# Designing a minibinder against a DUF523 domain protein

A lone arginine stands out at this site, on a helix amid loops and short strands rich in glycine, alanine and leucine. The target is a DUF523 domain-containing protein from candidate phyla bacteria, and the binder is a helical miniprotein of 65 residues.

Target sequence: MGLSDPPVPRPVILISGCLLGLRCTWRGQAAGAWSQRFQSLIRAAREGGPVFIPACPEQLGGLPTPRPPAELMTSASRVLDGNGLVLNGKGEDVTAAYRRGAAEAVHLARVAGARLAVLKERSPSCGARAVHAGLFNGALAGGRGVAAEALHREGFIVLDEEEFLRLWRATPNWSGLDNPLPFLS

Starting binder: QSIWEQYSDRELRAELYRALNRLIAKGIFTLPGNIRESKERIVDALMADEELFEAFMAYAERAAQ

All structures and outcomes here are computed from models of the interface, not measured. Each variant is built on the best design so far, which I call the working design, and compared with it.

## The binder's helices and N-terminus

The first variant is Arg36Lys/Lys39Gly, in binder helix 2. The starting design has no reliably modelled position on the target, so neither old residue has known contacts. The pair leaves a predicted binder about as good as before, and is not kept. Lys36 hydrogen-bonds to the backbone of target Leu72, His132 and Ala133 and rests against Leu72 and Thr74, while Gly39 makes no lasting contact. Those contacts bring no evident gain.

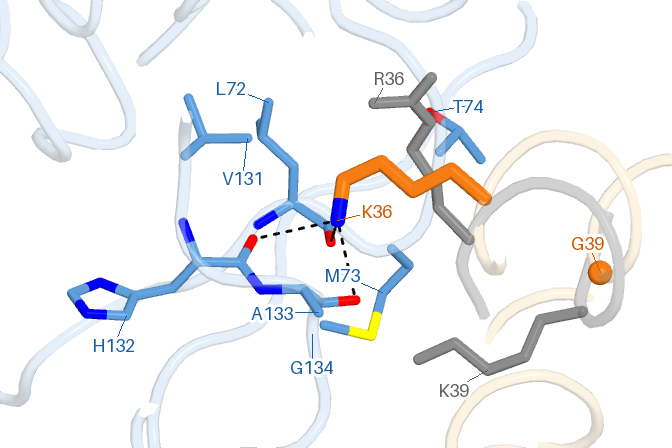
Arg36Lys/Lys39Gly near target Leu72, Thr74, His132 and Ala133, with old side chains in gray, new ones in orange and target residues in blue. Dashes in these pictures mark polar contacts in a single prediction; the discussion ignores those that don't recur across predictions.

Glu40Pro/Asp44Thr replaces two helix 2 acids whose partners are likewise unknown. Against the working design, the prediction comes out worse. Placement stays uncertain, so contacts cannot explain this, though proline tends to disrupt helices and the lost negative charge may matter too.

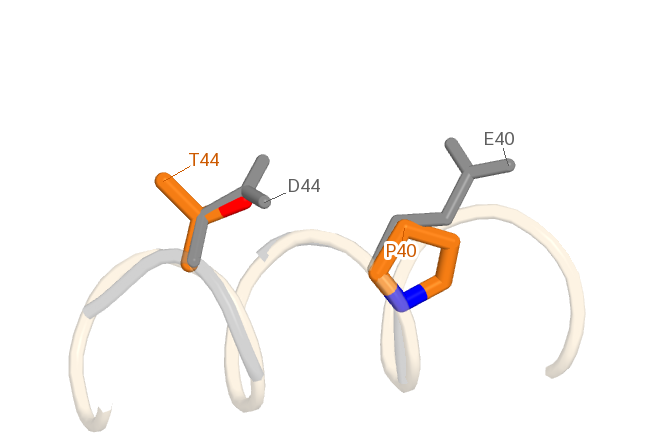
Glu40Pro/Asp44Thr, with the old binder laid onto the new pose and no target residue close enough to draw.

Arg18Ala/Arg36Ala trims an arginine from each of the first two helices, neither with assignable contacts. According to the prediction, this variant binds worse than the working design. It also finds no dependable docking position, and the two changes cannot be told apart.

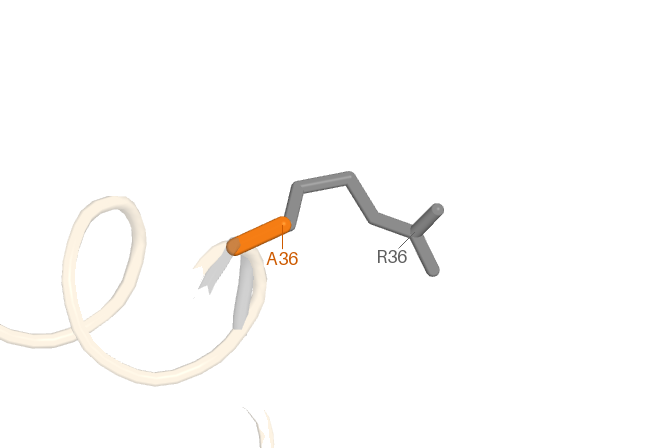
Arg36Ala, with the old binder laid onto the new pose and no target residue within drawing range.

Ile24Leu swaps a helix 1 residue, again without known partners, for its isomer. If this change is made, binding is likely to be comparable. The model still cannot place the binder with any certainty.

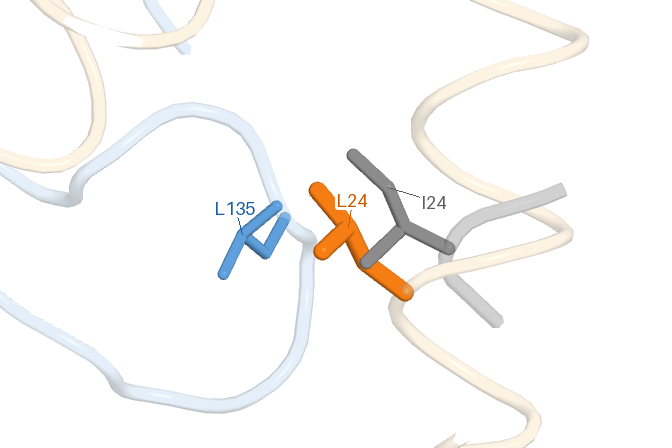
Ile24Leu beside target Leu135.

Arg10Thr shortens and neutralizes another helix 1 side chain with no established contacts. In the prediction, the change seems to hurt. There is no trustworthy complex to inspect, although threonine has far less reach than arginine and is a poorer helix former.

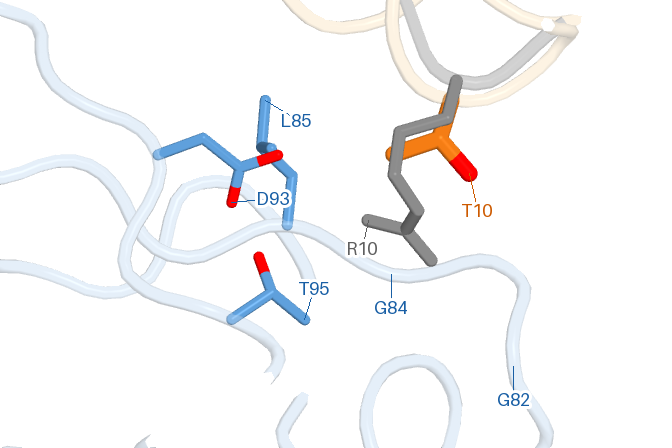
Arg10Thr with target Gly84, Leu85, Asp93 and Thr95.

Tyr17Trp/Lys39Glu enlarges a ring in helix 1 and reverses a charge in helix 2, both at positions with unresolved contacts. Adding the pair should make predicted binding weaker. The docking remains ambiguous, so bulk, charge or both could be responsible.

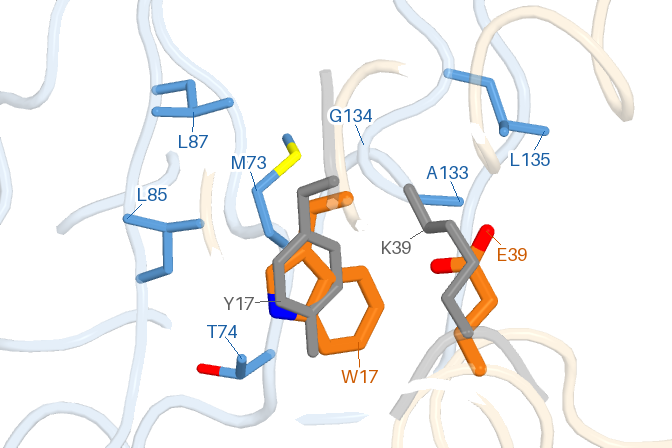
Tyr17Trp/Lys39Glu with target Met73, Thr74, Leu85, Ala133, Gly134 and Leu135.

Glu11Ala removes a helix 1 acid that has no identified partner. It leaves an equally good binder in the model. Ala11 has no persistent contact with the target, which suggests this position lies outside the interface.

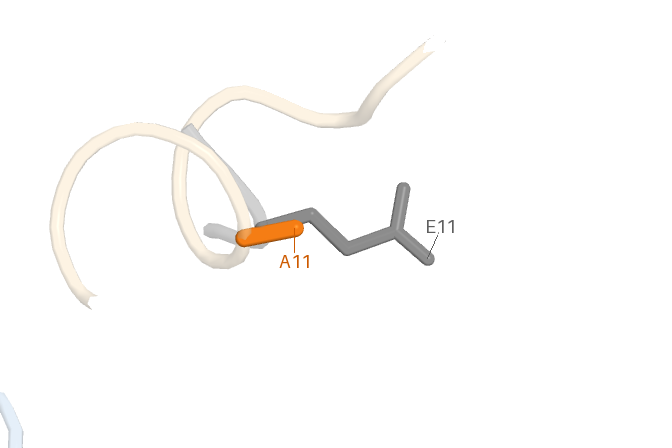
Glu11Ala, with no target residue close enough to draw.

Ile3Leu alters the N-terminal loop, where the isoleucine's contacts are also undetermined. The computed comparison with the working design is about even. Leu3 does not settle against the target, so its branching probably matters little.

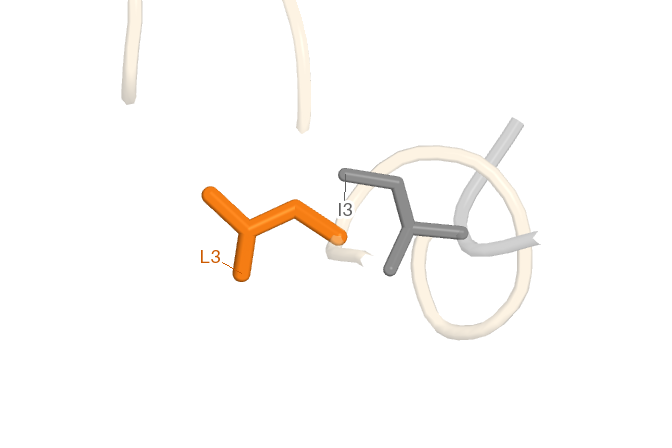
Ile3Leu, with no target residue in drawing range.

## Binder positions 24 and 36

Arg36Lys now appears alone, still on the starting sequence with its unplaced arginine. The prediction has it binding worse than the working design. The lysine contacts seen alongside Gly39 cannot be confirmed, because this variant has no convincing placement. Simply exchanging one long cation for another does not appear to suit this position.

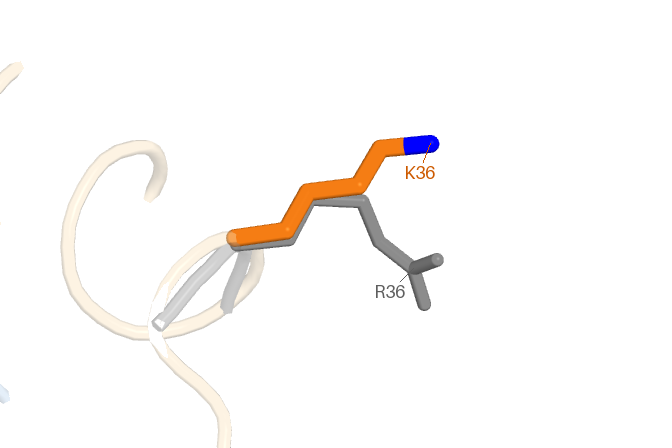
Arg36Lys, with the old binder laid onto the new pose and no target residue near enough to show.

Ile24Val/Arg36Ile shortens a hydrophobic side chain in helix 1 and replaces the helix 2 arginine with a branched hydrocarbon. Neither old residue has defined contacts. With both made, predicted binding is far better, and this becomes the working design.

The binder now has a well-defined place on the target. Val24 lies against target Leu135, and Ile36 nestles against Thr74, Ala133 and Ala141. That patch is mostly methyl groups, which plausibly suit isoleucine better than a charged arginine or lysine, while alanine may be too small to cover it. Neither change is tested alone, however, so the credit belongs to the pair.

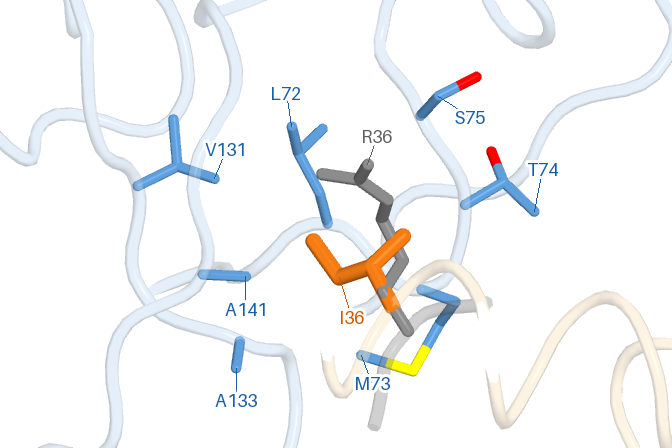
Arg36Ile among target Leu72, Thr74, Ala133 and Ala141.

## The N-terminal end of helix 1

Arg10Pro replaces a side chain whose role is now visible. Binder Arg10 forms a salt bridge with target Asp93, hydrogen-bonds to the Gly84 backbone and to Thr95, and also leans on Thr95. The change seems to hurt modelled binding and is dropped. Pro10 keeps no steady hold on the target. It has neither the length nor the hydrogen-bond donors to serve this polar cluster, which likely explains the loss.

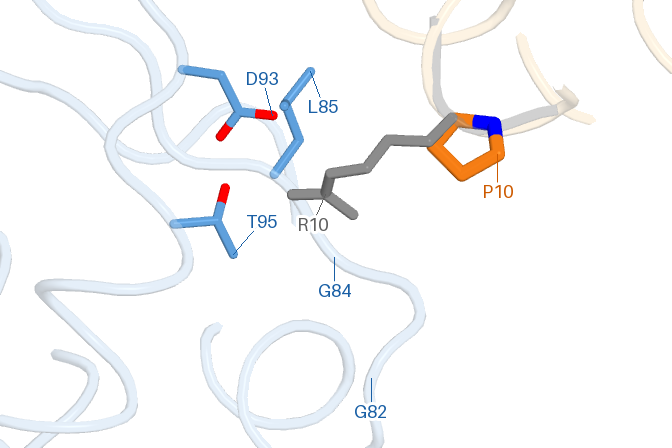
Arg10Pro facing target Gly84, Asp93 and Thr95.

Arg13Met lies one turn along the helix, where the binder's arginine sits close to the equally positive target Arg78. Adding this change should make binding tighter according to the model, and it joins the working design. Met13 only grazes target Asn83, Gly84 and Leu85. With so little new packing, the gain probably comes from relieving charge repulsion while keeping a side chain that is comfortable in a helix.

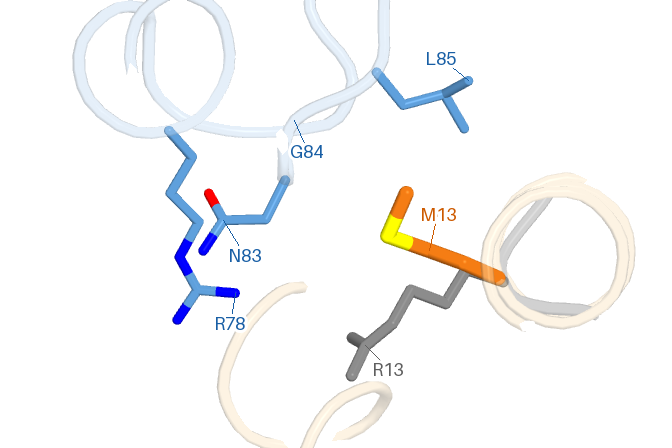
Arg13Met near target Arg78, Asn83, Gly84 and Leu85.

Tyr7Leu changes a residue in the loop before helix 1 that has no regular contact with the target. The resulting binder is predicted to be just as good, so the working design keeps its tyrosine. Leu7 does not engage the target either.

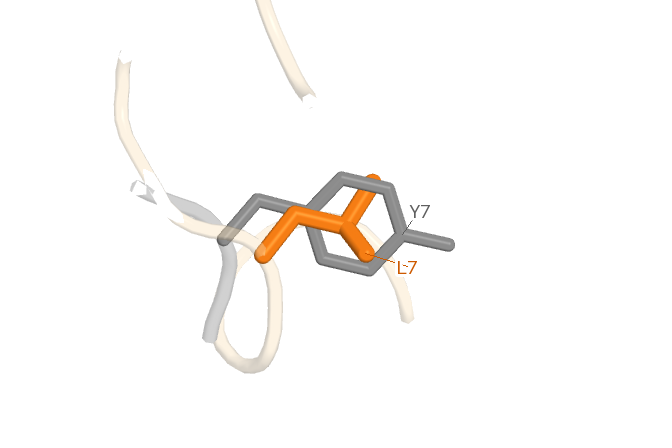
Tyr7Leu, with no target residue close enough to draw.

## Around the target's Ala133 to Leu135 loop

Ala25Arg/Ile35Leu involves an alanine in helix 1 that stays clear of the target and an isoleucine in helix 2 that sits against target Ala133 and Leu135. Set beside the working design, it computes as roughly equivalent and is not carried forward.

Arg25 reaches target Leu135, lying against it and hydrogen-bonding to its backbone. Leu35 keeps the Ala133 contact but lets go of Leu135, and binder Lys39 loses its hydrogen bond to the target's Gly134 backbone. The gains and losses may simply cancel.

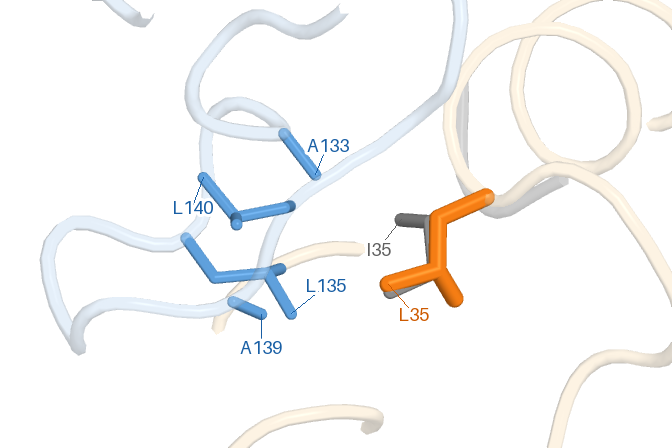
Ile35Leu with target Ala133, Leu135, Ala139 and Leu140.

Arg10Asn/Asn21His touches both ends of helix 1. Arg10 holds target Gly84, Asp93 and Thr95, while Asn21 hydrogen-bonds to the target's Gly134 backbone. According to the prediction, this variant binds far worse than the working design.

Asn10 makes no stable contact, presumably because it is too short. His21 retains the Gly134 bond and adds packing against target Met73 and Leu135, but binder Lys39 again loses its own bond to Gly134. The vacated polar cluster is a reasonable suspect, given the proline result. This drop is larger, though, and the histidine may share the blame.

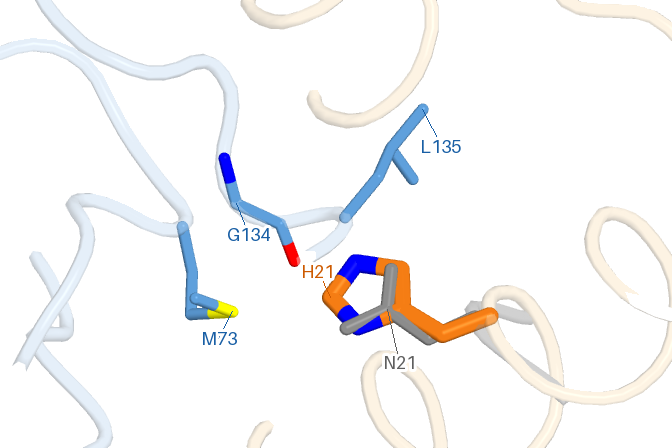
Asn21His beside target Met73, Gly134 and Leu135.

## The periphery and the Asp93 cluster

Ser38Ala removes a hydroxyl from a helix 2 residue that has no consistent target partner. If it is made, binding is expected to be comparable. Ala38 is similarly uninvolved, even though its neighbors on the helix touch the target.

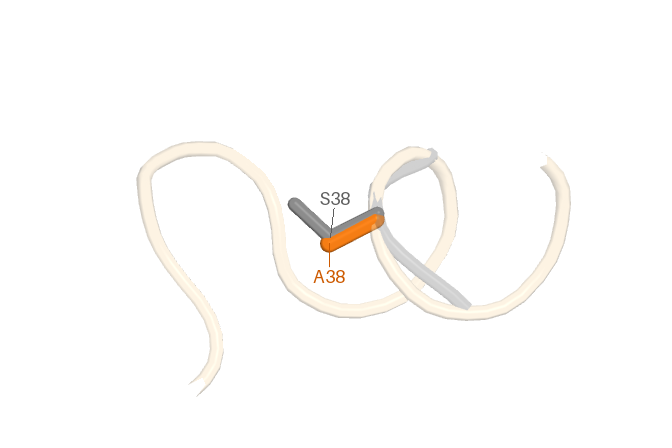
Ser38Ala, with no target residue near enough to show.

Leu52Gly/Glu61Lys alters two helix 3 residues, neither in steady contact with the target. The pair seems to do nothing to predicted binding, and the new residues also stay out of the interface. I would still be wary of glycine in a helix, since an unchanged interface says little about how stable the fold is.

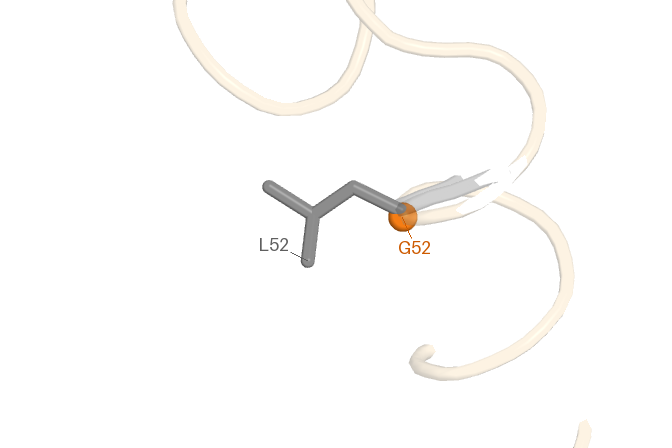
Leu52Gly, with no target residue in drawing range.

Arg10Gln/Arg41Lys replaces the arginine that engages target Gly84, Asp93 and Thr95, along with a helix 2 arginine that has no firm target contact. Adding the pair should make predicted binding no different, and the working design stays as it is.

Gln10 hydrogen-bonds to the Gly84 backbone and to Asp93, giving up the salt bridge and the Thr95 contacts, while Lys41 remains unengaged. Elsewhere, binder Asn34 loses its bond to the target's Gly142 backbone, and binder Glu40 loses one to Ser75. Glutamine is longer than threonine, proline or asparagine, so I infer that reaching the cluster with a hydrogen-bond donor may matter more than carrying a charge.

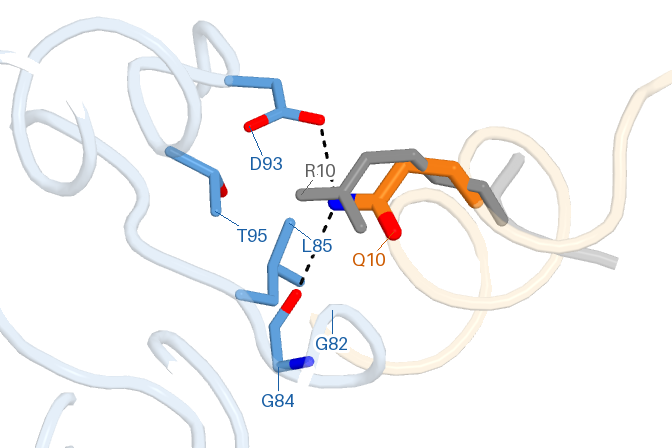
Arg10Gln facing target Gly84, Asp93 and Thr95.

## The interface as a whole

The best design overall is Arg13Met/Ile24Val/Arg36Ile. It is predicted to bind far better than the starting sequence, and its interface is modelled with confidence.

Final binder: QSIWEQYSDRELMAELYRALNRLVAKGIFTLPGNIIESKERIVDALMADEELFEAFMAYAERAAQ

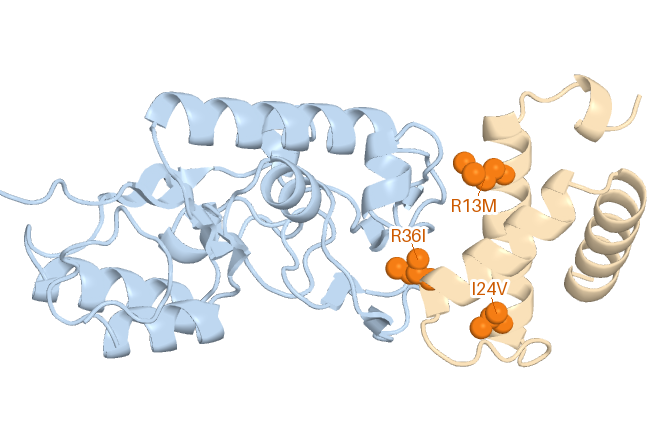
The final complex, with the target in pale blue, the binder in pale orange and the side chains that differ from the start as orange spheres.

The predictions favor a nonpolar center built from binder helices 1 and 2. Ile36 covers target Thr74, Ala133 and Ala141, Ile35 meets Ala133 and Leu135, and Val24 also rests on Leu135. Binder Tyr17 spreads over target Met73, Thr74 and Leu85, with Ala14 also against Leu85. The largest computed gain comes with branched hydrophobic residues at 24 and 36 together, specifically valine and isoleucine.

Around that center, the modelled interface uses hydrogen-bond donors to meet exposed target backbone. Binder Arg18 bonds to Gly91, Asn21 to Gly134, Asn34 to Gly142, and Lys39 to Ala133 and Gly134. None of these is changed alone, so their individual worth is uncertain. Position 10 favors a long donor that can reach target Gly84 and Asp93, with arginine retained and glutamine apparently tolerated.

Near target Arg78, the predictions favor acidic or neutral neighbors. Binder Glu40 and Asp44 form salt bridges with it, Glu40 also bonds to target Ser75, and position 13 does better with methionine than with arginine. They argue against positive charge beside Arg78, a short side chain or proline at 10 and, more tentatively, a long cation at 36 or the loss of the helix 2 acids. The changes tried at binder positions 3, 7, 11, 38, 41, 52 and 61 make no steady contact with the target and offer no predicted gain.